# Editing an antibody against a Pluralibacter KTSC domain-containing protein

The target, a KTSC domain-containing protein from Pluralibacter: MEIYANKKGTSGVKAYEIEQDSITVYFKNSSVYLYNASHPGSAVVAEMQKLARRGEGLNDYINQHVKADCFVLKR

The starting antibody Fv, with heavy (HC) and light (LC) chains each numbered sequentially: VH: QVQLVQSGAEVKKPGSSVKVSCKASGDISKSYAISWVRQAPGQGLEWMGGIIAIIDFINYAPKFQDTVTITADKSTNTVYMEMRSLRSEDTAVYYCASSVRRSYLSVGLDPWGQGTLVTVSS VL: QSALTQPASVSGSPGQSITISCTGTSSVTEFFRYSSWYQQHPGKAPKLMIFDANKRPSGVSNRFSGSKSGNTASLTISGLQVEDEADYYCSSLDYSLGGIVFGGGTKLTVL

The two are predicted to dock like this:
């Protein structure tokens, strides 16, 4: 579990968890989403992991390139 | 290594509330998720909900969402489970347990508290 | 109540191997890579035996192994011993509920 740095201060992302082929994203509204090799795919997950560690651009990337291609763990 | 110590057994009347404590030996803000699991006499294990204290994230099983409140006191490293409107079928041993990883995907629970027997009878 | 189905009981003789199955619905089988197994002796808290499908916590004998295939997670106990007589529970994430679920439990008898 890592706290998202939110360098721009405007992101809805609260925290994230990185595993070998997945990222779990916790939003400030208490929703939780899983992104993995099945949905949206390993290449997209790798980019999300990079942006998460950077602490900026993750939510914008999701909205532009990933959208709803994920597992909704908590709505 | 975290240890979990729960409050003592309780006897309650139907319609009342109970609040069970779970004290961790380490900082719960740096610890993993704490889950609550109950077991009625002769029955299986039932997940009630959990808390990730570092981000103040709480999740309930739908069955318990209206009657259970999970809270944490970070200053005392203690997690609480309060169940309201008790019925006789709520008689069970209530366990707290820690996730083995800092992950929503961590299903494995270790360690477990010793359990708290709550008896609901007239 | 459970999306996870276990046999009610299994039995074996000392020295044998036995396998306990845990069959899931579609809402749980996607997450069997995170599944866990617990041993519970009467009057005791559950003890974690397997997590993340096939990993053993420190202090758990290598006689216990976990696996998954399709819609089934399995616990195998080799070299069965009398002290292995207990109840065994599988557990998984159920994404339709957004939380943890347990199987109904399996009583292992060692004869």
């Amino acid at each position: 579990m890592e706290i998202y740095a939110n360098k721009k201060g405007t992101s809805g992302v609260k925290a994230y968890e990185i595993e070998q082929d997945s990222i779990t994203v916790y939003f400030k509204n208490s929703s939780v989403y899983l992104y993995n090799a099945s949905h949206p795919g390993s290449a997209v997950v790798a980019e999300m992991q990079k942006l998460a560690r950077r602490g900026e651009g993750l939510n914008d990337y999701i909205n532009q390139h990933v959208k709803a291609d994920c597992f909704v763990l908590k709505r | 290594q975290v240890q979990l110590v729960q409050s003592g057994a309780e006897v309650k009347k139907p319609g009342s509330s109970v609040k069970v404590s779970c004290k961790a030996s380490g900082d719960i803000s740096k610890s993993y998720a704490i889950s609550w699991v109950r077991q009625a006499p002769g029955q299986g294990l039932e997940w009630m909900g959990g808390i990730i204290a570092i981000i103040d994230f709480i999740n309930y099983a739908p069955k318990f969402q209206d009657t259970v409140t999970i809270t944490a006191d970070k200053s005392t490293n203690t997690v609480y489970m309060e169940m309201r409107s008790l019925r006789s079928e709520d008689t069970a041993v209530y366990y707290c347990a820690s996730s083995v990883r800092r992950s929503y995907l961590s299903v494995g629970l270790d360690p477990w508290g010793q359990g708290t027997l709550v008896t609901v009878s007239s | 109540q459970s999306a996870l189905t276990q046999p009610a009981s299994v039995s074996g003789s000392p020295g044998q191997s036995i396998t306990i199955s845990c069959t899931g619905t579609s809402s749980v089988t996607e997450f069997f890579r995170y599944s866990s197994w617990y041993q519970q002796h009467p009057g005791k808290a559950p003890k974690l035996m397997i997590f993340d499908a096939n990993k053993r916590p420190s202090g758990v004998s290598n006689r216990f192994s976990g696996s998954k295939s399709g819609n089934t997670a399995s616990l195998t106990i080799s070299g069965l011993q009398v002290e292995d007589e207990a109840d065994y529970y599988c557990s998984s994430l159920d994404y339709s509920l957004g939380g943890i679920v347990f199987g109904g439990g399996t009583k292992l008898t060692v004869l």

All structures and binding effects here are computed predictions, however plausible, and none has been measured.

## 1. HC S103D

HC Ser103 hydrogen-bonds to the target's Glu17 and Glu19. Can aspartate take its place?

Result: Predicted affinity decreases. Asp103 puts a negative charge beside both glutamates, probably trading hydrogen bonds for repulsion.

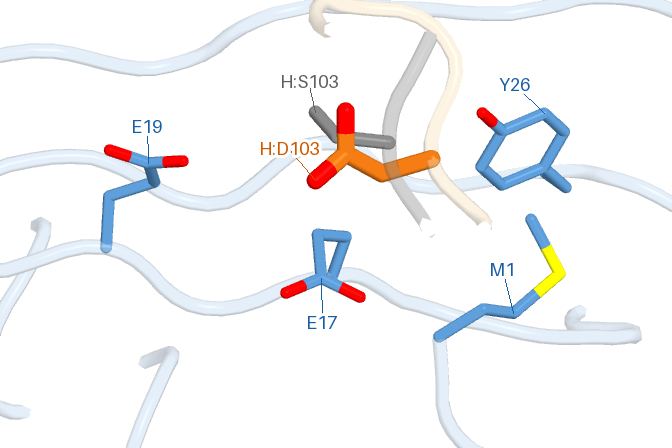
HC S103D near target Glu17 and Glu19, with the old side chain gray, the new one orange and target residues blue. The close-ups each come from a single predicted structure, whose polar contacts are dashed; only those that persist from model to model count as bonds in the text.

## 2. HC I52V / LC G98Y

HC Ile52 packs against target Met1 and Tyr26, while LC Gly98 only grazes Leu73. What happens when one shrinks and the other grows?

Result: Predicted affinity increases, making this the working design. Val52 has no steady contact, but Tyr98 lies along target Val72, Leu73, Lys74 and Arg75. That added packing may explain the gain, though neither edit is tested alone here.

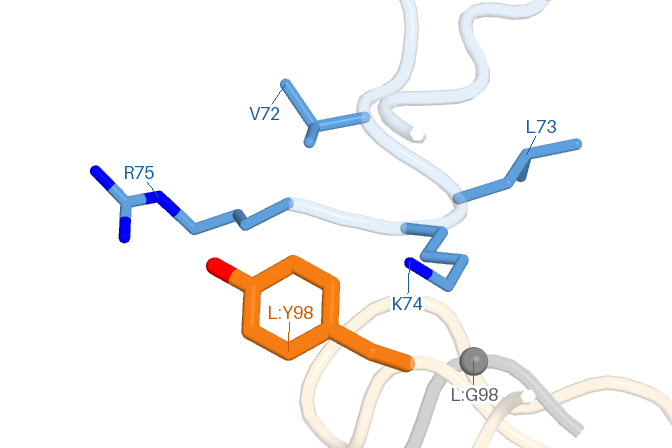
LC G98Y beside target Val72, Leu73, Lys74 and Arg75.

## 3. HC F57Y / LC Y34D

HC Phe57 rests on target Lys14, Tyr26, Ser30 and Val32, and LC Tyr34 hydrogen-bonds to Glu19. How does a more polar pair fare?

Result: Predicted affinity decreases sharply, and no reliable complex emerges. Asp34 may repel Glu19, or the new hydroxyl may fit poorly at HC 57.

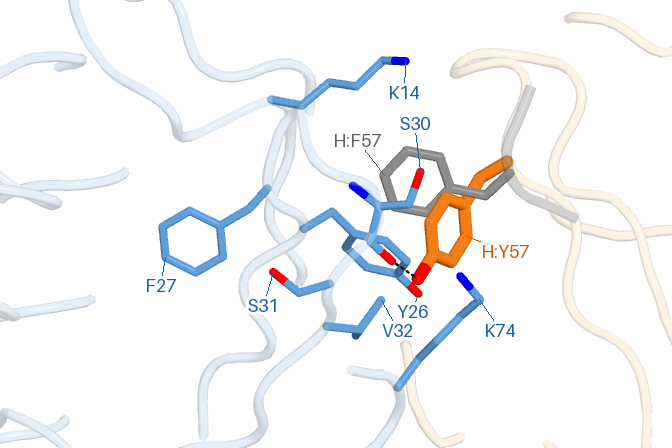
HC F57Y with target Lys14, Tyr26, Ser30 and Val32.

## 4. HC V52P

HC Val52 has no steady contact with the target. Does proline there make a difference?

Result: It does: predicted affinity decreases. Pro52 makes no lasting contact either, but HC Ile55 leaves target Met1, and HC Tyr32 loses hydrogen bonds to target Glu17 and Tyr26. Proline's constrained backbone may reshape the loop.

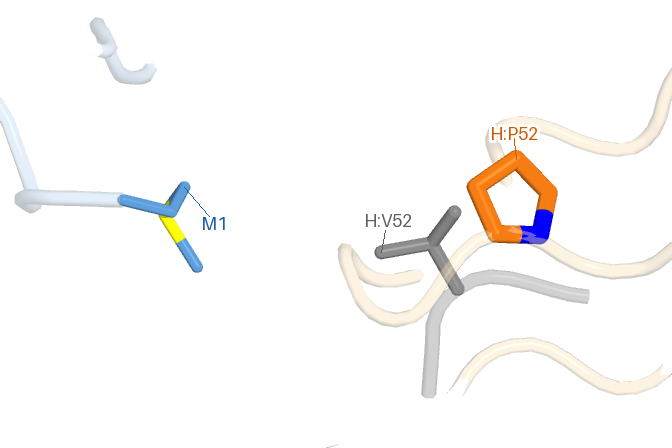
HC V52P near target Met1.

## 5. LC Y34S

LC Tyr34 both packs against and hydrogen-bonds to target Glu19. Will serine's hydroxyl serve?

Result: The candidate's predicted affinity decreases. Ser34 holds no steady contact, probably because it is too short to reach the glutamate.

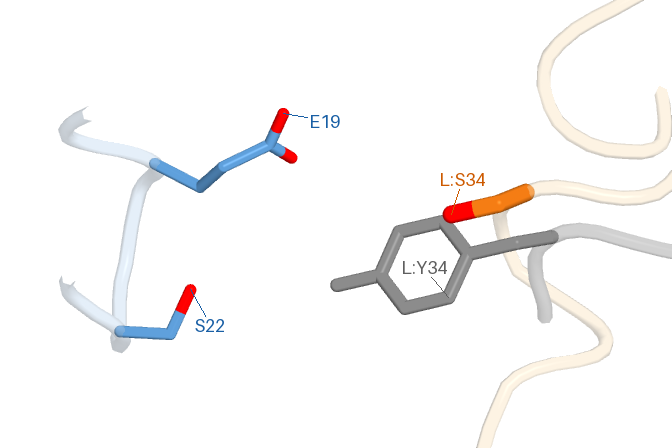
LC Y34S with target Glu19 and Ser22.

## 6. HC Y104L / LC R33K

HC Tyr104 packs on target Tyr26, Val32 and Leu73, with backbone hydrogen bonds to Glu17 and Tyr26. LC Arg33 just brushes Glu19. What do leucine and lysine bring?

Result: Together they decrease predicted affinity. Leu104 keeps only the Glu17 bond and Tyr26 packing, and Lys33 has no steady partner. Poorer coverage of the hydrophobic patch is a plausible cause, though the edits are not separated.

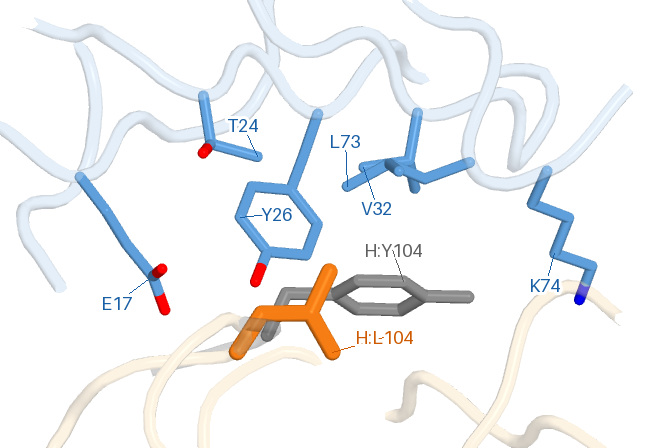
HC Y104L with target Glu17, Tyr26, Val32 and Leu73.

## 7. LC F31D

LC Phe31 sits against target Leu34, Phe71 and Leu73. What follows if it becomes a small acid?

Result: Predicted affinity increases, and the edit is kept. Asp31 makes no steady contact, but the pose shifts: HC Val52, Ile54 and Ile55 gain packing on target Met1, Ile3 and Ala15, respectively. Removing the ring may let the antibody settle into a better overall fit.

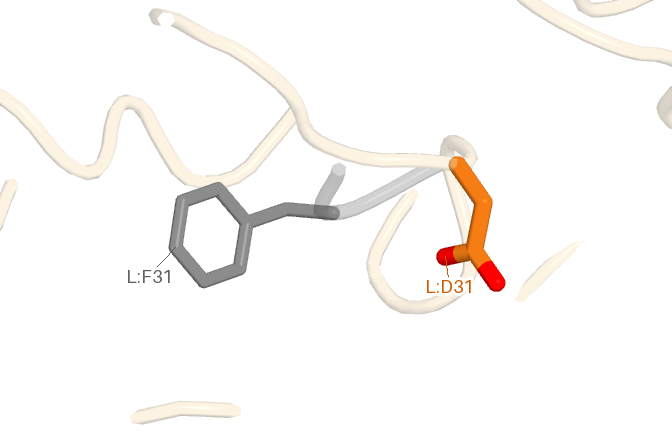
LC F31D, with the old binder laid onto the new pose and no target residue close enough to draw.

## 8. LC N54S/L97I

Neither LC Asn54 nor LC Leu97 steadily touches the target. Do edits here register?

Result: Yes, predicted affinity increases, and both join the working design. The new residues also lack steady contacts, so the interface offers no explanation.

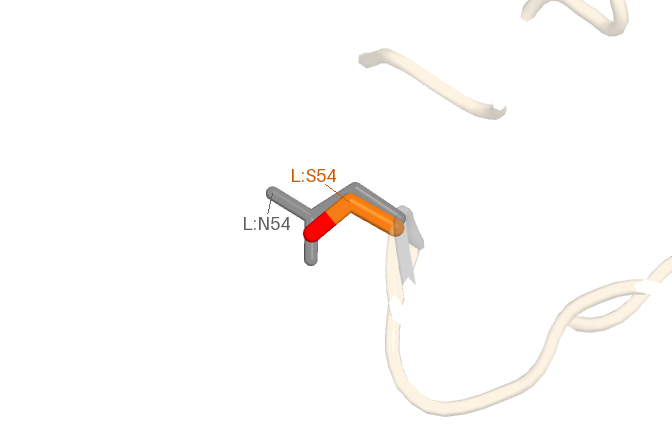
LC N54S, with no target residue near enough to show.

## 9. LC Y34F/Y98G

LC Tyr34 still bonds to target Glu19. In the shifted pose, LC Tyr98 packs on Tyr26, Val32 and Leu73 and hydrogen-bonds to Tyr26. What if one loses its hydroxyl and the other its side chain?

Result: A decrease in predicted affinity follows. Phe34 packs on Glu19 without the hydrogen bond, and Gly98 hardly reaches Leu73. Either loss could contribute.

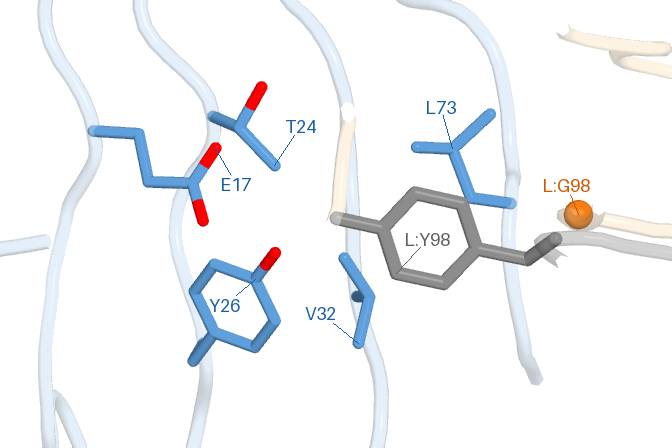
LC Y98G with target Tyr26, Val32 and Leu73.

## 10. HC I55N/Y104M

HC Ile55 packs against target Met1, Lys14, Ala15 and Tyr26, with a backbone hydrogen bond to Lys14. HC Tyr104 now offers only its backbone bond to Glu17. Do asparagine and methionine suit these sites?

Result: Predicted affinity decreases steeply, with no trustworthy pose. A polar amide may be a poor replacement for Ile55's packing, but Met104 could share responsibility.

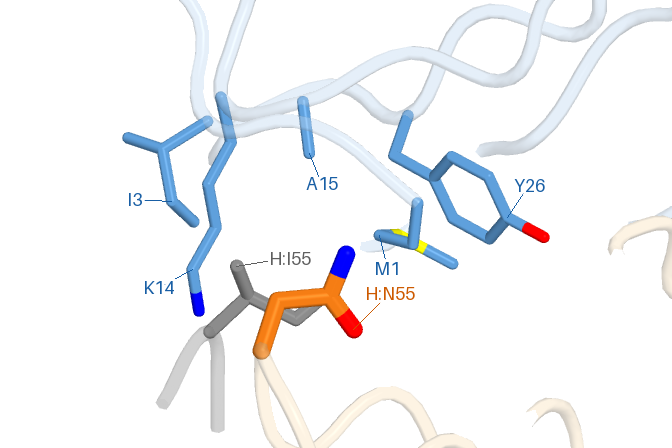
HC I55N among target Met1, Lys14, Ala15 and Tyr26.

## 11. HC L105Q

HC Leu105 leans on target Glu17 and bonds to it through the backbone. How does glutamine compare?

Result: Predicted affinity is about unchanged, and leucine stays. Gln105 keeps the packing and hydrogen-bonds to target Thr24 but loses the backbone bond, perhaps an even trade.

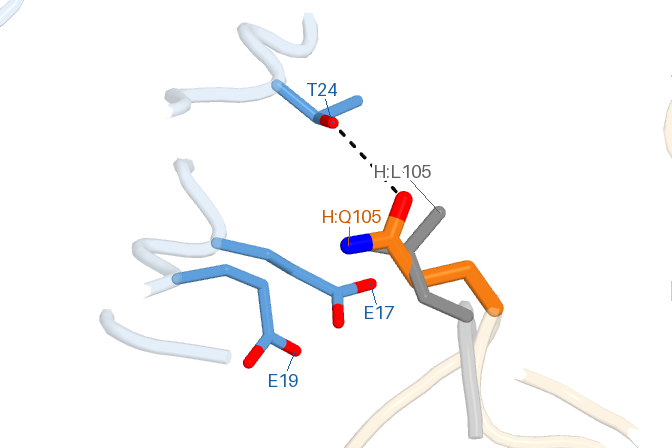
HC L105Q with target Glu17, Glu19 and Thr24.

## 12. HC F57G / LC Y34W

HC Phe57 now covers target Tyr26, Val32 and Lys74, while LC Tyr34 holds Glu19. What comes of removing one ring and enlarging the other?

Result: The decrease in predicted affinity is large, and the complex cannot be modelled confidently. Glycine presumably leaves a gap, while tryptophan may crowd Glu19.

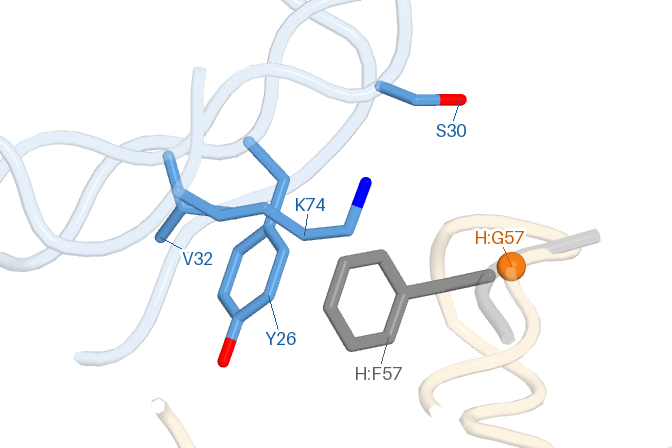
HC F57G, laid onto the earlier design's pose, with target Tyr26, Val32 and Lys74.

## 13. LC Y98F

LC Tyr98 hydrogen-bonds to target Tyr26 and packs on it, Val32 and Leu73. What is its hydroxyl worth?

Result: Without it, predicted affinity increases, and Phe98 is carried forward. The ring keeps all three partners, while HC Leu105 gains target Thr24 and LC Tyr95 gains Leu73. This patch seems to reward nonpolar packing more than the hydrogen bond.

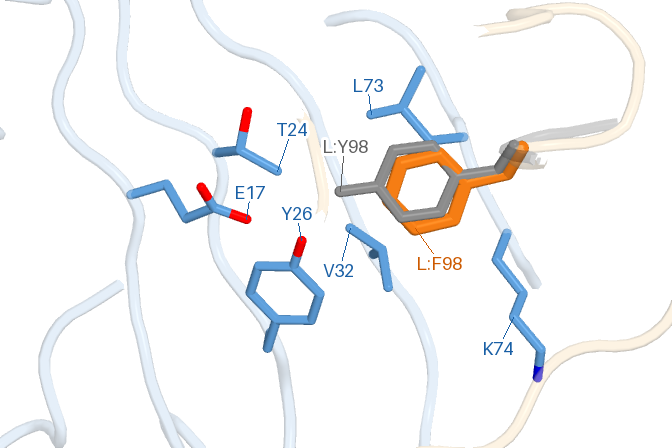
LC Y98F with target Tyr26, Val32 and Leu73.

## 14. LC F98G

LC Phe98 spans target Tyr26, Val32 and Leu73. What does restoring the original glycine do?

Result: Predicted affinity decreases greatly. Gly98 forms a backbone hydrogen bond with Leu73, but the ring's packing vanishes, and HC Val52 and Ile54 leave target Met1 and Ile3. This single edit suggests that the ring anchors the wider interface.

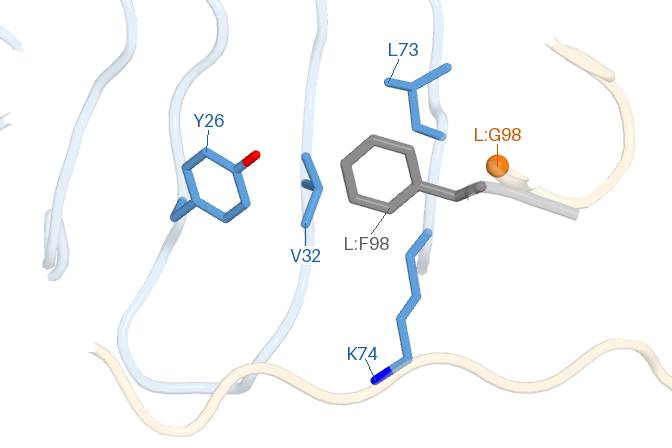
LC F98G with target Tyr26, Val32, Leu73 and Lys74.

## 15. HC I58L

HC Ile58 only skims target Lys74. Does its isomer behave differently?

Result: Predicted affinity holds about level, so isoleucine remains. Leu58 is just as peripheral, which probably explains the indifference.

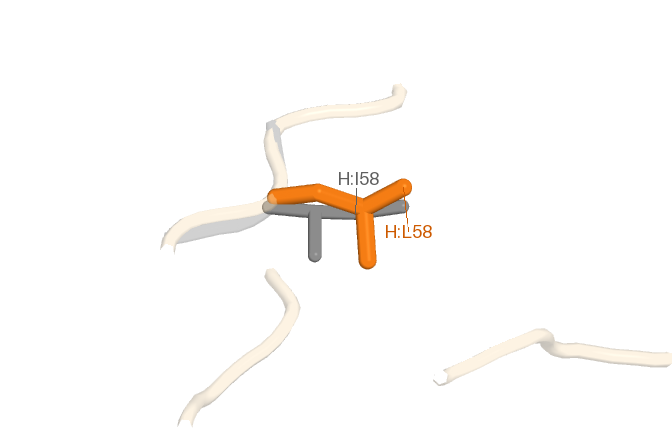
HC I58L, with no target residue within drawing range.

## 16. HC S103H/Y104M

HC Ser103 hydrogen-bonds to target Glu17, as does the backbone of HC Tyr104. How do histidine and methionine fit?

Result: Predicted affinity decreases markedly. His103 packs against Glu17 and Glu19 without serine's bond; Met104 keeps the backbone bond and touches Glu17 and Tyr26. Contacts with target Met1 and Ile3 are lost elsewhere, suggesting that one or both edits unsettle the fit.

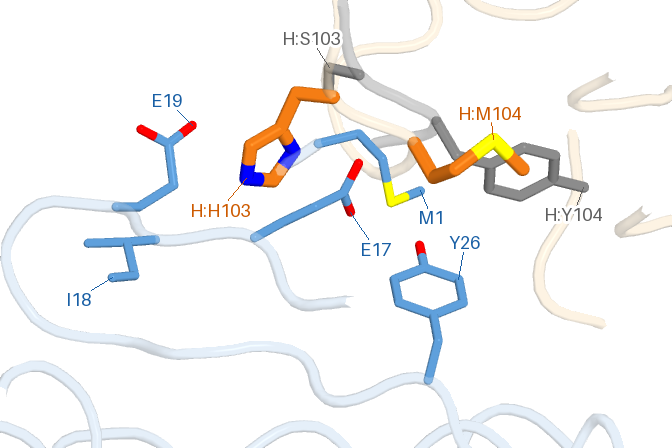
HC S103H/Y104M with target Glu17, Glu19 and Tyr26.

## 17. HC F57I/Y104T

HC Phe57 packs on target Tyr26, Val32 and Lys74, and HC Tyr104 bonds to Glu17 through its backbone. Can smaller, branched residues stand in?

Result: This candidate shows a large decrease in predicted affinity. Thr104 adds hydrogen bonds to Glu17 and Tyr26, but Ile57 reaches only Tyr26, and packing on target Met1, Ile3 and Ala15 thins. The new bonds apparently cannot offset the lost packing.

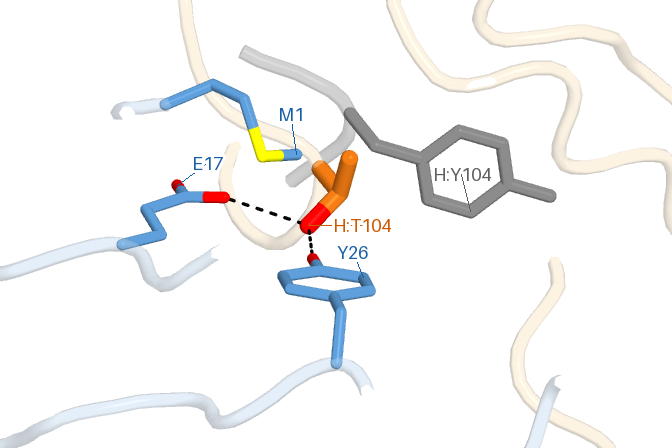
HC Y104T with target Met1, Glu17 and Tyr26.

## What this target wants

The best design is candidate 13, carrying HC I52V and LC F31D/N54S/L97I/G98F. Its predicted affinity is far above the start's, and its interface is confidently modelled.

Its sequence: VH: QVQLVQSGAEVKKPGSSVKVSCKASGDISKSYAISWVRQAPGQGLEWMGGIVAIIDFINYAPKFQDTVTITADKSTNTVYMEMRSLRSEDTAVYYCASSVRRSYLSVGLDPWGQGTLVTVSS VL: QSALTQPASVSGSPGQSITISCTGTSSVTEDFRYSSWYQQHPGKAPKLMIFDASKRPSGVSNRFSGSKSGNTASLTISGLQVEDEADYYCSSLDYSIFGIVFGGGTKLTVL

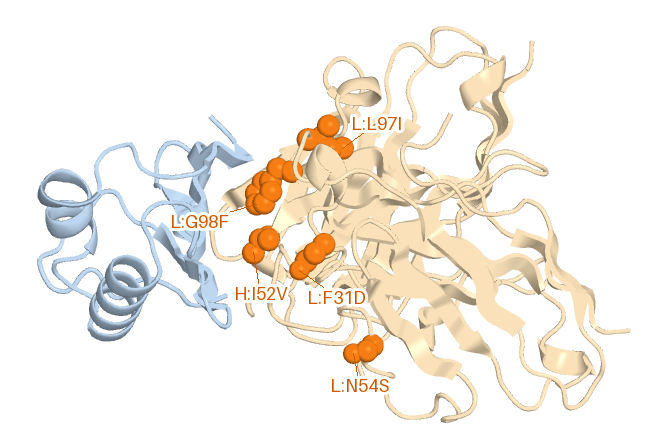
The final complex, with the target pale blue, the binder pale orange and side chains changed from the start as orange spheres.

The predictions favor nonpolar cover for the target's Tyr26, Val32 and Leu73, most clearly phenylalanine at LC 98. Alongside it, HC Phe57 covers target Tyr26, Val32 and Lys74, while HC Val52, Ile54 and Ile55 pack around Met1, Ile3 and Ala15.

At the target's acidic Glu17 and Glu19, they favor hydrogen-bond donors and positive charge: a small serine at HC 103, a long-reaching tyrosine at LC 34, and the salt bridge from HC Arg101. The backbones of HC 104 and 105 also bond to Glu17. Every candidate replacing HC Ile55, Phe57 or Tyr104 fares worse, so they seem worth keeping, though none is edited alone.

The predictions argue against an acid at HC 103, proline at HC 52, a short side chain at LC 34 and glycine at LC 98. They also prefer aspartate to phenylalanine at LC 31, so a contact is worth judging by how the whole antibody sits with it.